Researcher: The binder covers a helix and the neighbouring loops and strands of a bacterial glutaredoxin domain-containing protein, a surface that mixes charged and hydrophobic side chains. It is an antibody Fv, with heavy (HC) and light (LC) chains each numbered sequentially.

Target: MTDGNTGTTVVYWRKMCGFCARLLGELEQAGVDVELRDIWEDPEAAALSARERGGRDGPTVVLPDGRAITNPPPDALIAHLTAGS

Starting Fv: VH: QVQLVESGGGVVRPGRSLRLSCAASGFTFSDHDMNWVRQAPGKGLEWVAYIRKDGSRKYYRDSVKGRFTISRDDSKNTLYLQMNSLRTEDTAVYYCARSPPIKRVKVSTAYGMDVWGLGTTVTVSS VL: DIVMTQSPLSLSVTPGEPASISCRSSQSLLDSDGSMILDWYLQKPGHSPQLLIYLISLRFSGVPDRFSGSGSGTEYTLKISRVEAEDVGVYYCMQSTQVPYTFGQGTKLEIK

The predicted pose of the binder on its target:
Amino acid sequence: MTDGNTGTTVVYWRKMCGFCARLLGELEQAGVDVELRDIWEDPEAAALSARERGGRDGPTVVLPDGRAITNPPPDALIAHLTAGS
Amino acid sequence: QVQLVESGGGVVRPGRSLRLSCAASGFTFSDHDMNWVRQAPGKGLEWVAYIRKDGSRKYYRDSVKGRFTISRDDSKNTLYLQMNSLRTEDTAVYYCARSPPIKRVKVSTAYGMDVWGLGTTVTVSS
Amino acid sequence: DIVMTQSPLSLSVTPGEPASISCRSSQSLLDSDGSMILDWYLQKPGHSPQLLIYLISLRFSGVPDRFSGSGSGTEYTLKISRVEAEDVGVYYCMQSTQVPYTFGQGTKLEIK
């Protein structure tokens, strides 16, 4: 099976990132489970995140359908993930 | 049981060196980022240094940069703080503290310092 | 460096009454959508610190639900809905949004 495209949402994040912390905290509080990929740990994750961000800051979210979103508003992402079930 | 135990503290004169150790047990040490935090007598907590679980990133507070070195030996489940050129303002209890591990399929984040050691006392005096 | 300023520096509370501790940051490093990475710790007399709250509002495992955290921007609050004797000690906020990580000065809580 391929990374993060097999029906799960994948969040590419790093420590010491306030945008990342906000998203992860809101996901945890809402009980929304995602796969976490630490870009400080994983060179493939770092490369994917850098490519998708195009110079913007914040987490990269890859939806189950494969679309990548840079730094989505947490409430909008949560609404999307919970309404589309 | 999850445990962190510091050792290597003592009384030394300014300019001397000490090496602190923090022995970890009851968990997979290599999964955790680690910190040193100190507390001067009667004072508050002060962060000293951070090391990433793979050792690839180390950060220090400015007042110790160039004098202290954080390191880890995962084969011995031990965190270290090498303290050189000690000054009287380095007098404190030194704690080691771990961050939680990253969970790939659950949003249980790597934030906070969830387990702290017992502390080891360093006194730097003339 | 981000300076964290706690208020009050001490408080004395009758058992069963609420308590509230503020933590203010000297700057916000986040745009309108980001957050400070902020934790709360308790150091009981003679003990090492222990984690209470992480990421502003999430209770660490085993922490009673009478503890709650909130805040945004530059102002953060820890609340204890009903103080118990076991809650005595010094409370610290800490930010880890950027290095150096910085603690507030501490708030000593005592039982009256």
């Amino acid at each position: 099976m391929t990374d993060g495209n097999t029906g799960t949402t994948v969040v590419y994040w790093r420590k010491m990132c306030g945008f990342c912390a906000r998203l992860l905290g809101e996901l945890e509080q809402a009980g929304v489970d995602v796969e976490l990929r630490d870009i400080w740990e994983d060179p493939e994750a770092a490369a994917l995140s850098a490519r998708e961000r195009g110079g913007r800051d914040g987490p990269t979210v890859v939806l189950p359908d494969g679309r990548a979103i840079t730094n989505p508003p947490p409430d909008a992402l949560i609404a999307h993930l919970t309404a589309g079930s | 049981q999850v445990q962190l135990v510091e050792s290597g503290g003592g009384v030394v004169r300014p300019g001397r060196s000490l090496r602190l150790s923090c022995a970890a047990s009851g968990f997979t040490f290599s999964d955790h980022d680690m910190n040193w935090v100190r507390q001067a007598p009667g004072k508050g907590l002060e962060w000293v240094a951070y090391i990433r679980k793979d050792g690839s990133r180390k950060y220090y507070r400015d007042s110790v940069k160039g004098r202290f070195t954080i390191s880890r030996d995962d084969s011995k489940n031990t965190l270290y703080l090498q303290m050189n050129s000690l000054r009287t303002e380095d007098t404190a209890v030194y704690y080691c503290a771990r961050s939680p591990p990253i969970k790939r399929v659950k949003v249980s984040t790597a934030y906070g310092m969830d387990v702290w050691g017992l502390g080891t006392t360093v006194t730097v005096s003339s | 460096d981000i300076v964290m300023t706690q208020s009050p520096l001490s408080l004395s509370v009758t058992p069963g009454e609420p308590a509230s501790i503020s933590c203010r940051s000297s700057q916000s490093l986040l745009d309108s959508d980001g957050s400070m990475i902020l934790d709360w710790y308790l150091q009981k007399p003679g003990h090492s610190p222990q984690l209470l709250i992480y990421l502003i509002s999430l209770r660490f495992s085993g922490v009673p639900d009478r503890f709650s955290g909130s805040g945004s921007g530059t102002e953060y609050t820890l609340k204890i809905s009903r103080v118990e004797a076991e809650d005595v000690g010094v409370y610290y906020c800490m930010q880890s949004t950027q290095v150096p990580y910085t603690f507030g000065q501490g708030t000593k809580l005592e039982i009256k």

How should I read the comparisons?

Modeller: Every structure and binding outcome here is a prediction, with no measured affinity behind it. Each step is made on the baseline, the best design so far, and compared with it.

Researcher: What does HC R57L, in CDR-H2, do?

Modeller: It gives a far poorer predicted binder and is dropped. The arginine lies against target W40, while the leucine variant cannot be placed reliably on the target. A flat, charged guanidinium group may suit the tryptophan ring better than a short, branched hydrocarbon does.

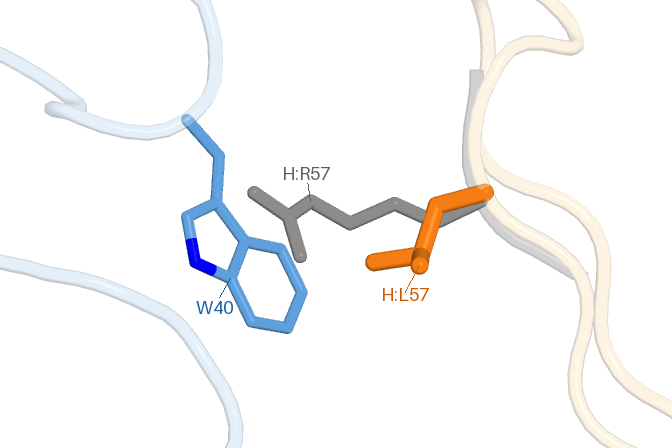
HC R57L overlaid on the baseline pose near target W40, with the old side chain gray, the new one orange and the target blue. These views use one predicted model apiece and draw its polar contacts as dashes; a bond that most other predictions lack is treated as absent in the text.

Researcher: And HC V107I, in CDR-H3?

Modeller: It underperforms in silico, so valine stays. Valine rests on target L24 and E28. Isoleucine also reaches L27 and L36, but LC L58 loses its contact with target E28. The extra bulk may shift the neighbouring fit, so touching more of the target need not help.

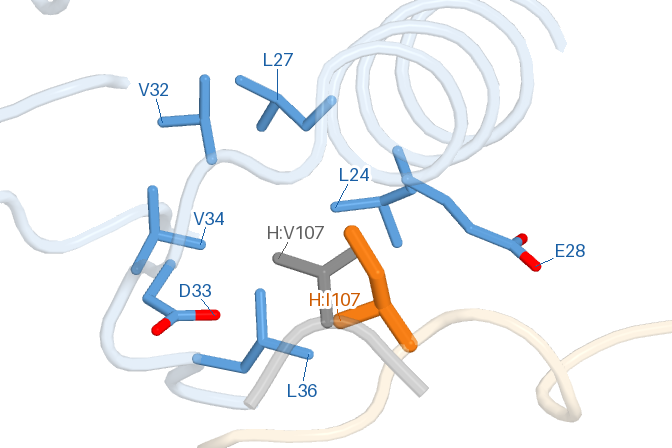
HC V107I among target L24, L27, E28 and L36.

Researcher: How does HC D54S, in CDR-H2, fare?

Modeller: It is superior by the score and becomes the baseline. Aspartate only grazes target W40, whereas serine hydrogen-bonds to target E41, as HC S56 now does too. HC T109 gains a backbone hydrogen bond to target E28, though HC K53 loses its salt bridge to E41. Removing a negative charge near that glutamate plausibly lets small hydroxyl groups gather around it.

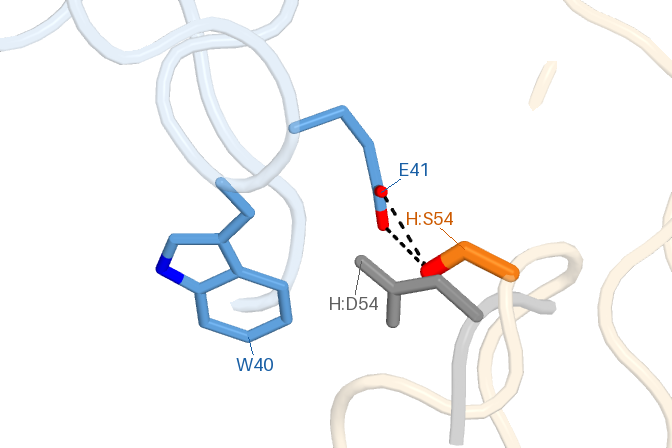
HC D54S beside target W40 and E41.

Researcher: What about HC R52Y/R57N, in the same loop?

Modeller: The pair is computed to be highly unfavorable and is discarded. In the baseline, HC R52 forms salt bridges with target D38 and E41, and both arginines lean on target W40. The variant has no dependable modelled pose. Losing positive charge beside an acidic patch is a likely cause, but neither substitution can be blamed alone.

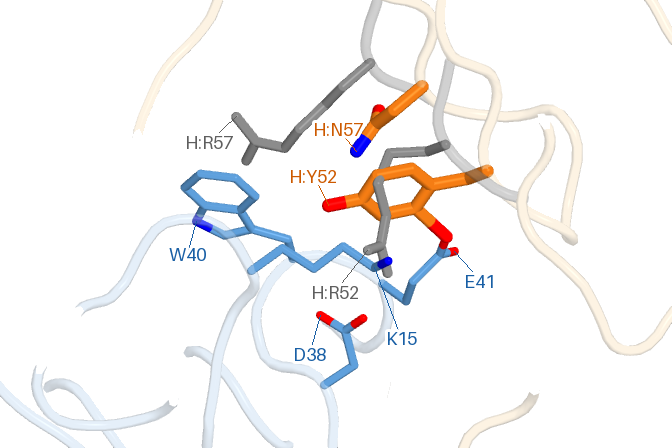
HC R52Y/R57N with target K15, D38, W40 and E41.

Researcher: HC R104D reverses a charge in CDR-H3. What follows?

Modeller: It is about level by the score, and the baseline stands. Arginine makes a salt bridge with target E35 and a backbone hydrogen bond with L36, but sits near the positive R37. Aspartate merely brushes target V34, E35 and L36. Relief from repulsion may offset the lost bonds.

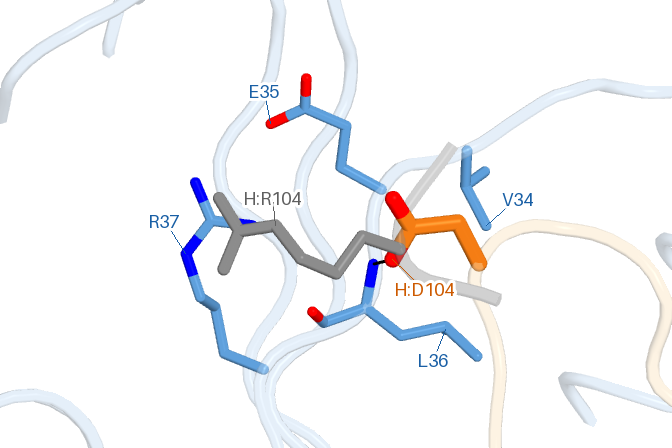
HC R104D alongside target V34, E35, L36 and R37.

Researcher: What happens with LC S35Y, in CDR-L1?

Modeller: This variant outperforms the baseline in silico and replaces it. Serine scarcely reaches target G18, F19 and R22, while tyrosine lies against R22 and hydrogen-bonds to it. The longer reach of its ring and hydroxyl seems to outweigh the loss of packing between LC D33 and target F19.

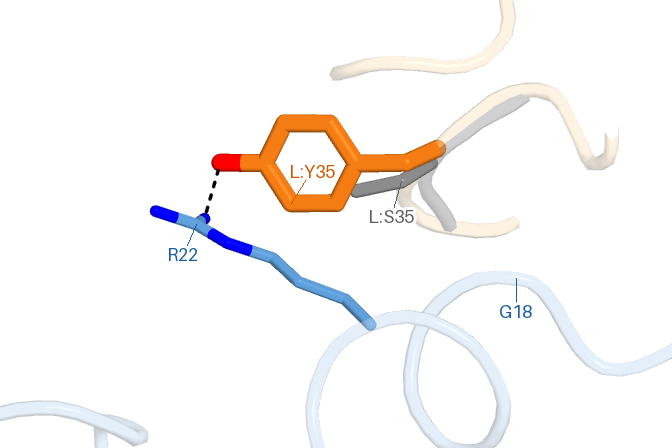
LC S35Y next to target G18 and R22.

Researcher: How does HC R57S compare?

Modeller: It is inferior by the score, so arginine remains. Serine gives up the contact with target W40 and finds no lasting replacement, and HC I102 comes away from target L36. With leucine also unfavorable, the inference is that this position benefits from arginine's length or charge.

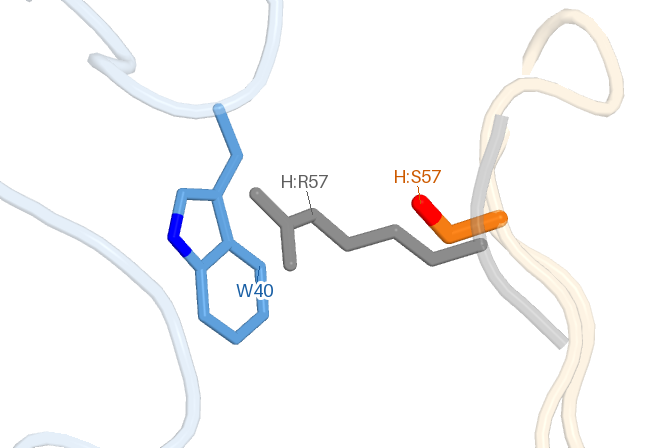
HC R57S near target W40.

Researcher: And HC Y59K, also in CDR-H2?

Modeller: It underperforms severely in silico and is set aside. Tyrosine sits against target M16, and with lysine the placement of the binder becomes uncertain. A charged, flexible side chain is probably a poor partner for a hydrophobic methionine.

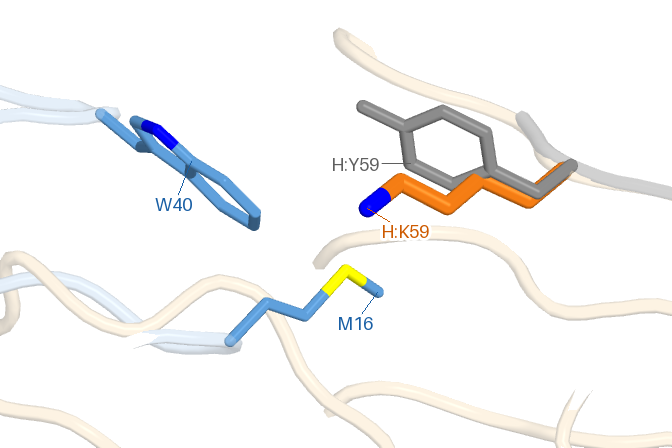
HC Y59K overlaid on the baseline pose near target M16 and W40.

Researcher: What comes of HC S99D/T109V, both in CDR-H3?

Modeller: Together they make a better predicted binder, and both are carried forward. At HC 99, a hydrogen bond to target K15 becomes a salt bridge. At HC 109, valine gives up threonine's side-chain hydrogen bond to target E28, keeps the backbone bond and packing there, and adds contact with L24. Charge pairing, hydrophobic contact or both could explain the gain, since this step does not separate them.

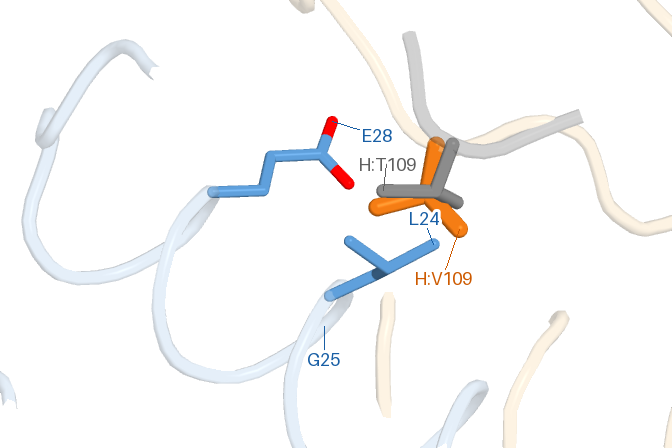
HC T109V with target L24, G25 and E28.

Researcher: What does LC Y101H do in CDR-L3?

Modeller: Predicted binding is essentially unchanged, and tyrosine is retained. It presses on target M16, which histidine hardly meets. Meanwhile HC A110 gains contact with target K15, and HC Y111 hydrogen-bonds to the M16 backbone, which may compensate.

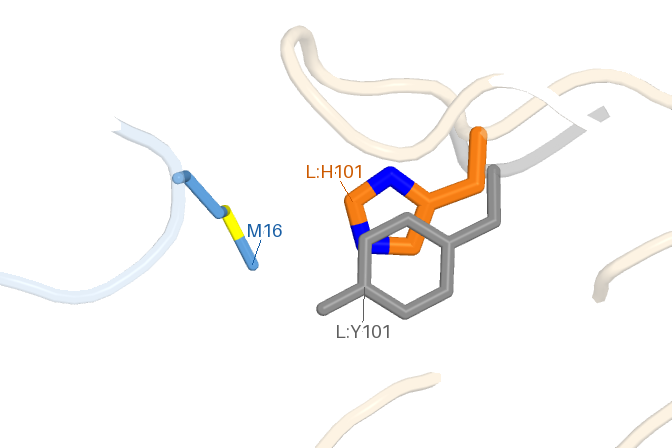
LC Y101H beside target M16.

Researcher: And HC D33Q, in CDR-H1?

Modeller: That is a much poorer predicted binder and is not kept. Aspartate forms a salt bridge with target K15, while neutral glutamine makes only glancing contact. The lysine appears to need this acidic partner even with HC D99 present.

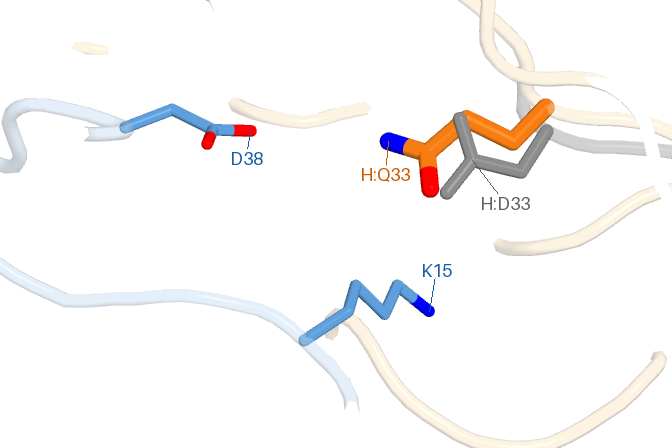
HC D33Q with target K15 and D38.

Researcher: Where does HC V109R stand?

Modeller: It roughly ties with the baseline in silico, so valine stays. Valine's packing on target L24 and E28 and its backbone bond give way to a faint touch on E28, with no salt bridge. The contacts do not explain why that loss costs so little.

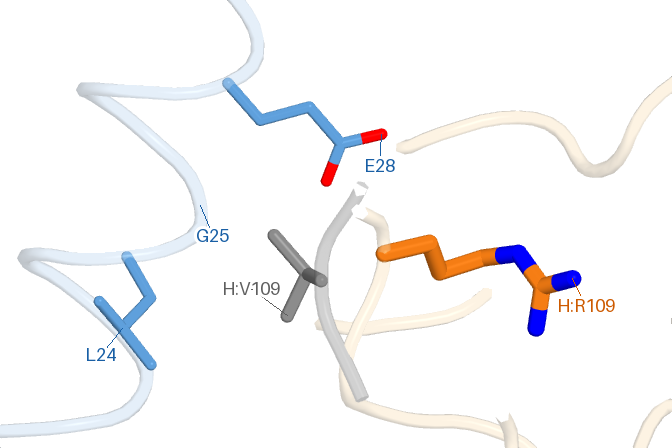
HC V109R near target L24, G25 and E28.

Researcher: What about LC I37L, in CDR-L1?

Modeller: It is computed to be strongly unfavorable, and isoleucine is kept. Isoleucine fits against target G18 and A21, but leucine holds only A21. Elsewhere, HC V109 leaves target L24, and LC D33 trades a backbone bond with target F19 for one to R22. The two side chains are the same size, so the position of the branch probably matters against these small helix residues.

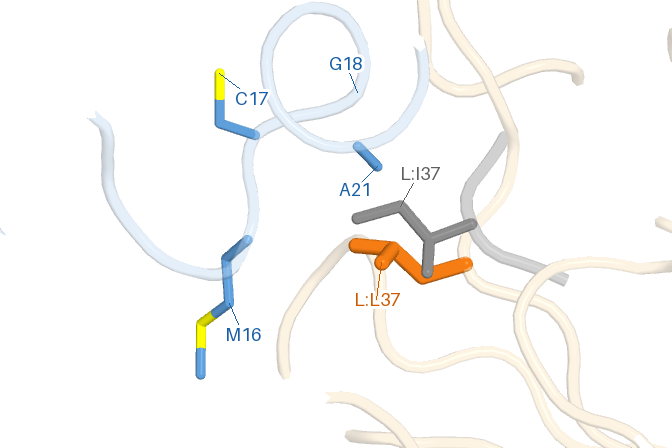
LC I37L facing target M16, C17, G18 and A21.

Researcher: How does HC R57E/Y59L turn out?

Modeller: It is far inferior by the score, leaving the baseline as it is. Glutamate loses arginine's hold on target W40, and HC S56 no longer bonds to target E41. Leucine still meets target M16, as tyrosine does. An added negative charge near the acidic patch may be responsible, though the missing aromatic ring could also contribute.

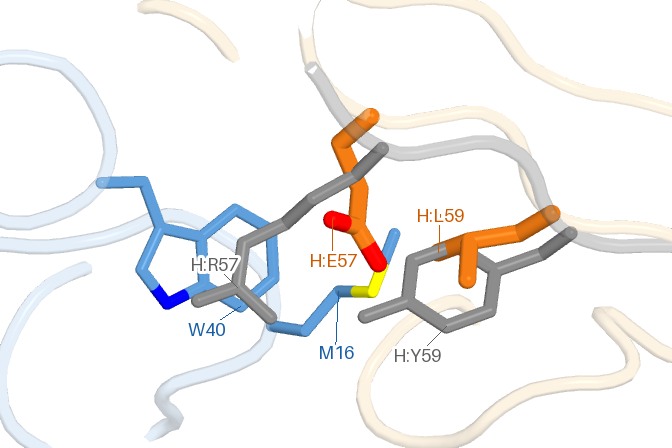
HC R57E/Y59L with target M16 and W40.

Researcher: And LC I37F?

Modeller: It underperforms by a wide margin in silico and is dropped. In place of isoleucine's fit on target G18 and A21, there is no trustworthy arrangement of the complex. The ring may be too bulky, and together with leucine it suggests that hydrophobicity alone is insufficient here.

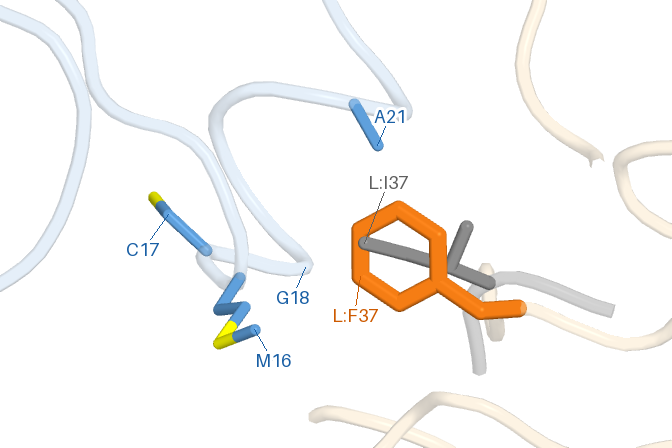
LC I37F facing target M16, C17, G18 and A21.

Researcher: Which design ranks highest overall?

Modeller: The one carrying HC D54S/S99D/T109V and LC S35Y. It is a far better predicted binder than the start, and its interface is modelled with confidence.

Final Fv: VH: QVQLVESGGGVVRPGRSLRLSCAASGFTFSDHDMNWVRQAPGKGLEWVAYIRKSGSRKYYRDSVKGRFTISRDDSKNTLYLQMNSLRTEDTAVYYCARDPPIKRVKVSVAYGMDVWGLGTTVTVSS VL: DIVMTQSPLSLSVTPGEPASISCRSSQSLLDSDGYMILDWYLQKPGHSPQLLIYLISLRFSGVPDRFSGSGSGTEYTLKISRVEAEDVGVYYCMQSTQVPYTFGQGTKLEIK

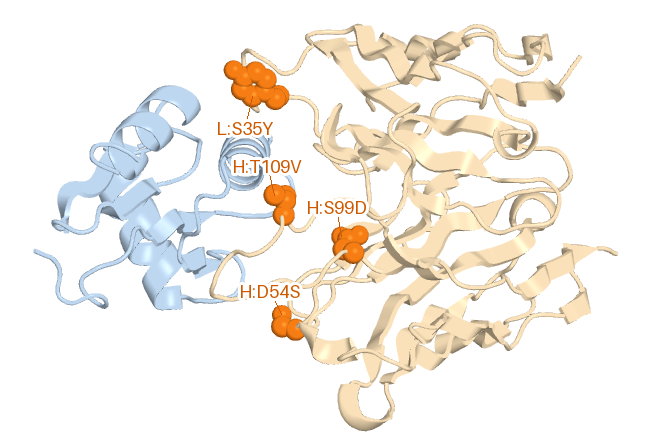
The whole final complex, with the target pale blue, the binder pale orange and the side chains that differ from the start as orange spheres.

Researcher: So what does this target want from a binder?

Modeller: The predictions favor matching its charges locally. Target K15 takes acidic partners at HC 33 and HC 99, although the latter appears only in a paired substitution. The patch of target D38, W40 and E41 suits arginines at HC 52 and HC 57, with small hydroxyl side chains at HC 54 and HC 56.

They also favor close shape matching. HC Y50, HC Y59, LC V99 and LC Y101 surround target M16. Along the helix, isoleucine at LC 37 fits target G18 and A21, and tyrosine at LC 35 reaches target R22. HC 104, HC 109 and LC 101 each tolerate the alternative compared with the residue finally kept.

The predictions argue against neutralizing HC D33, replacing the CDR-H2 arginines, putting an acid at HC 54 or a lysine at HC 59, enlarging HC V107, or reshaping LC I37.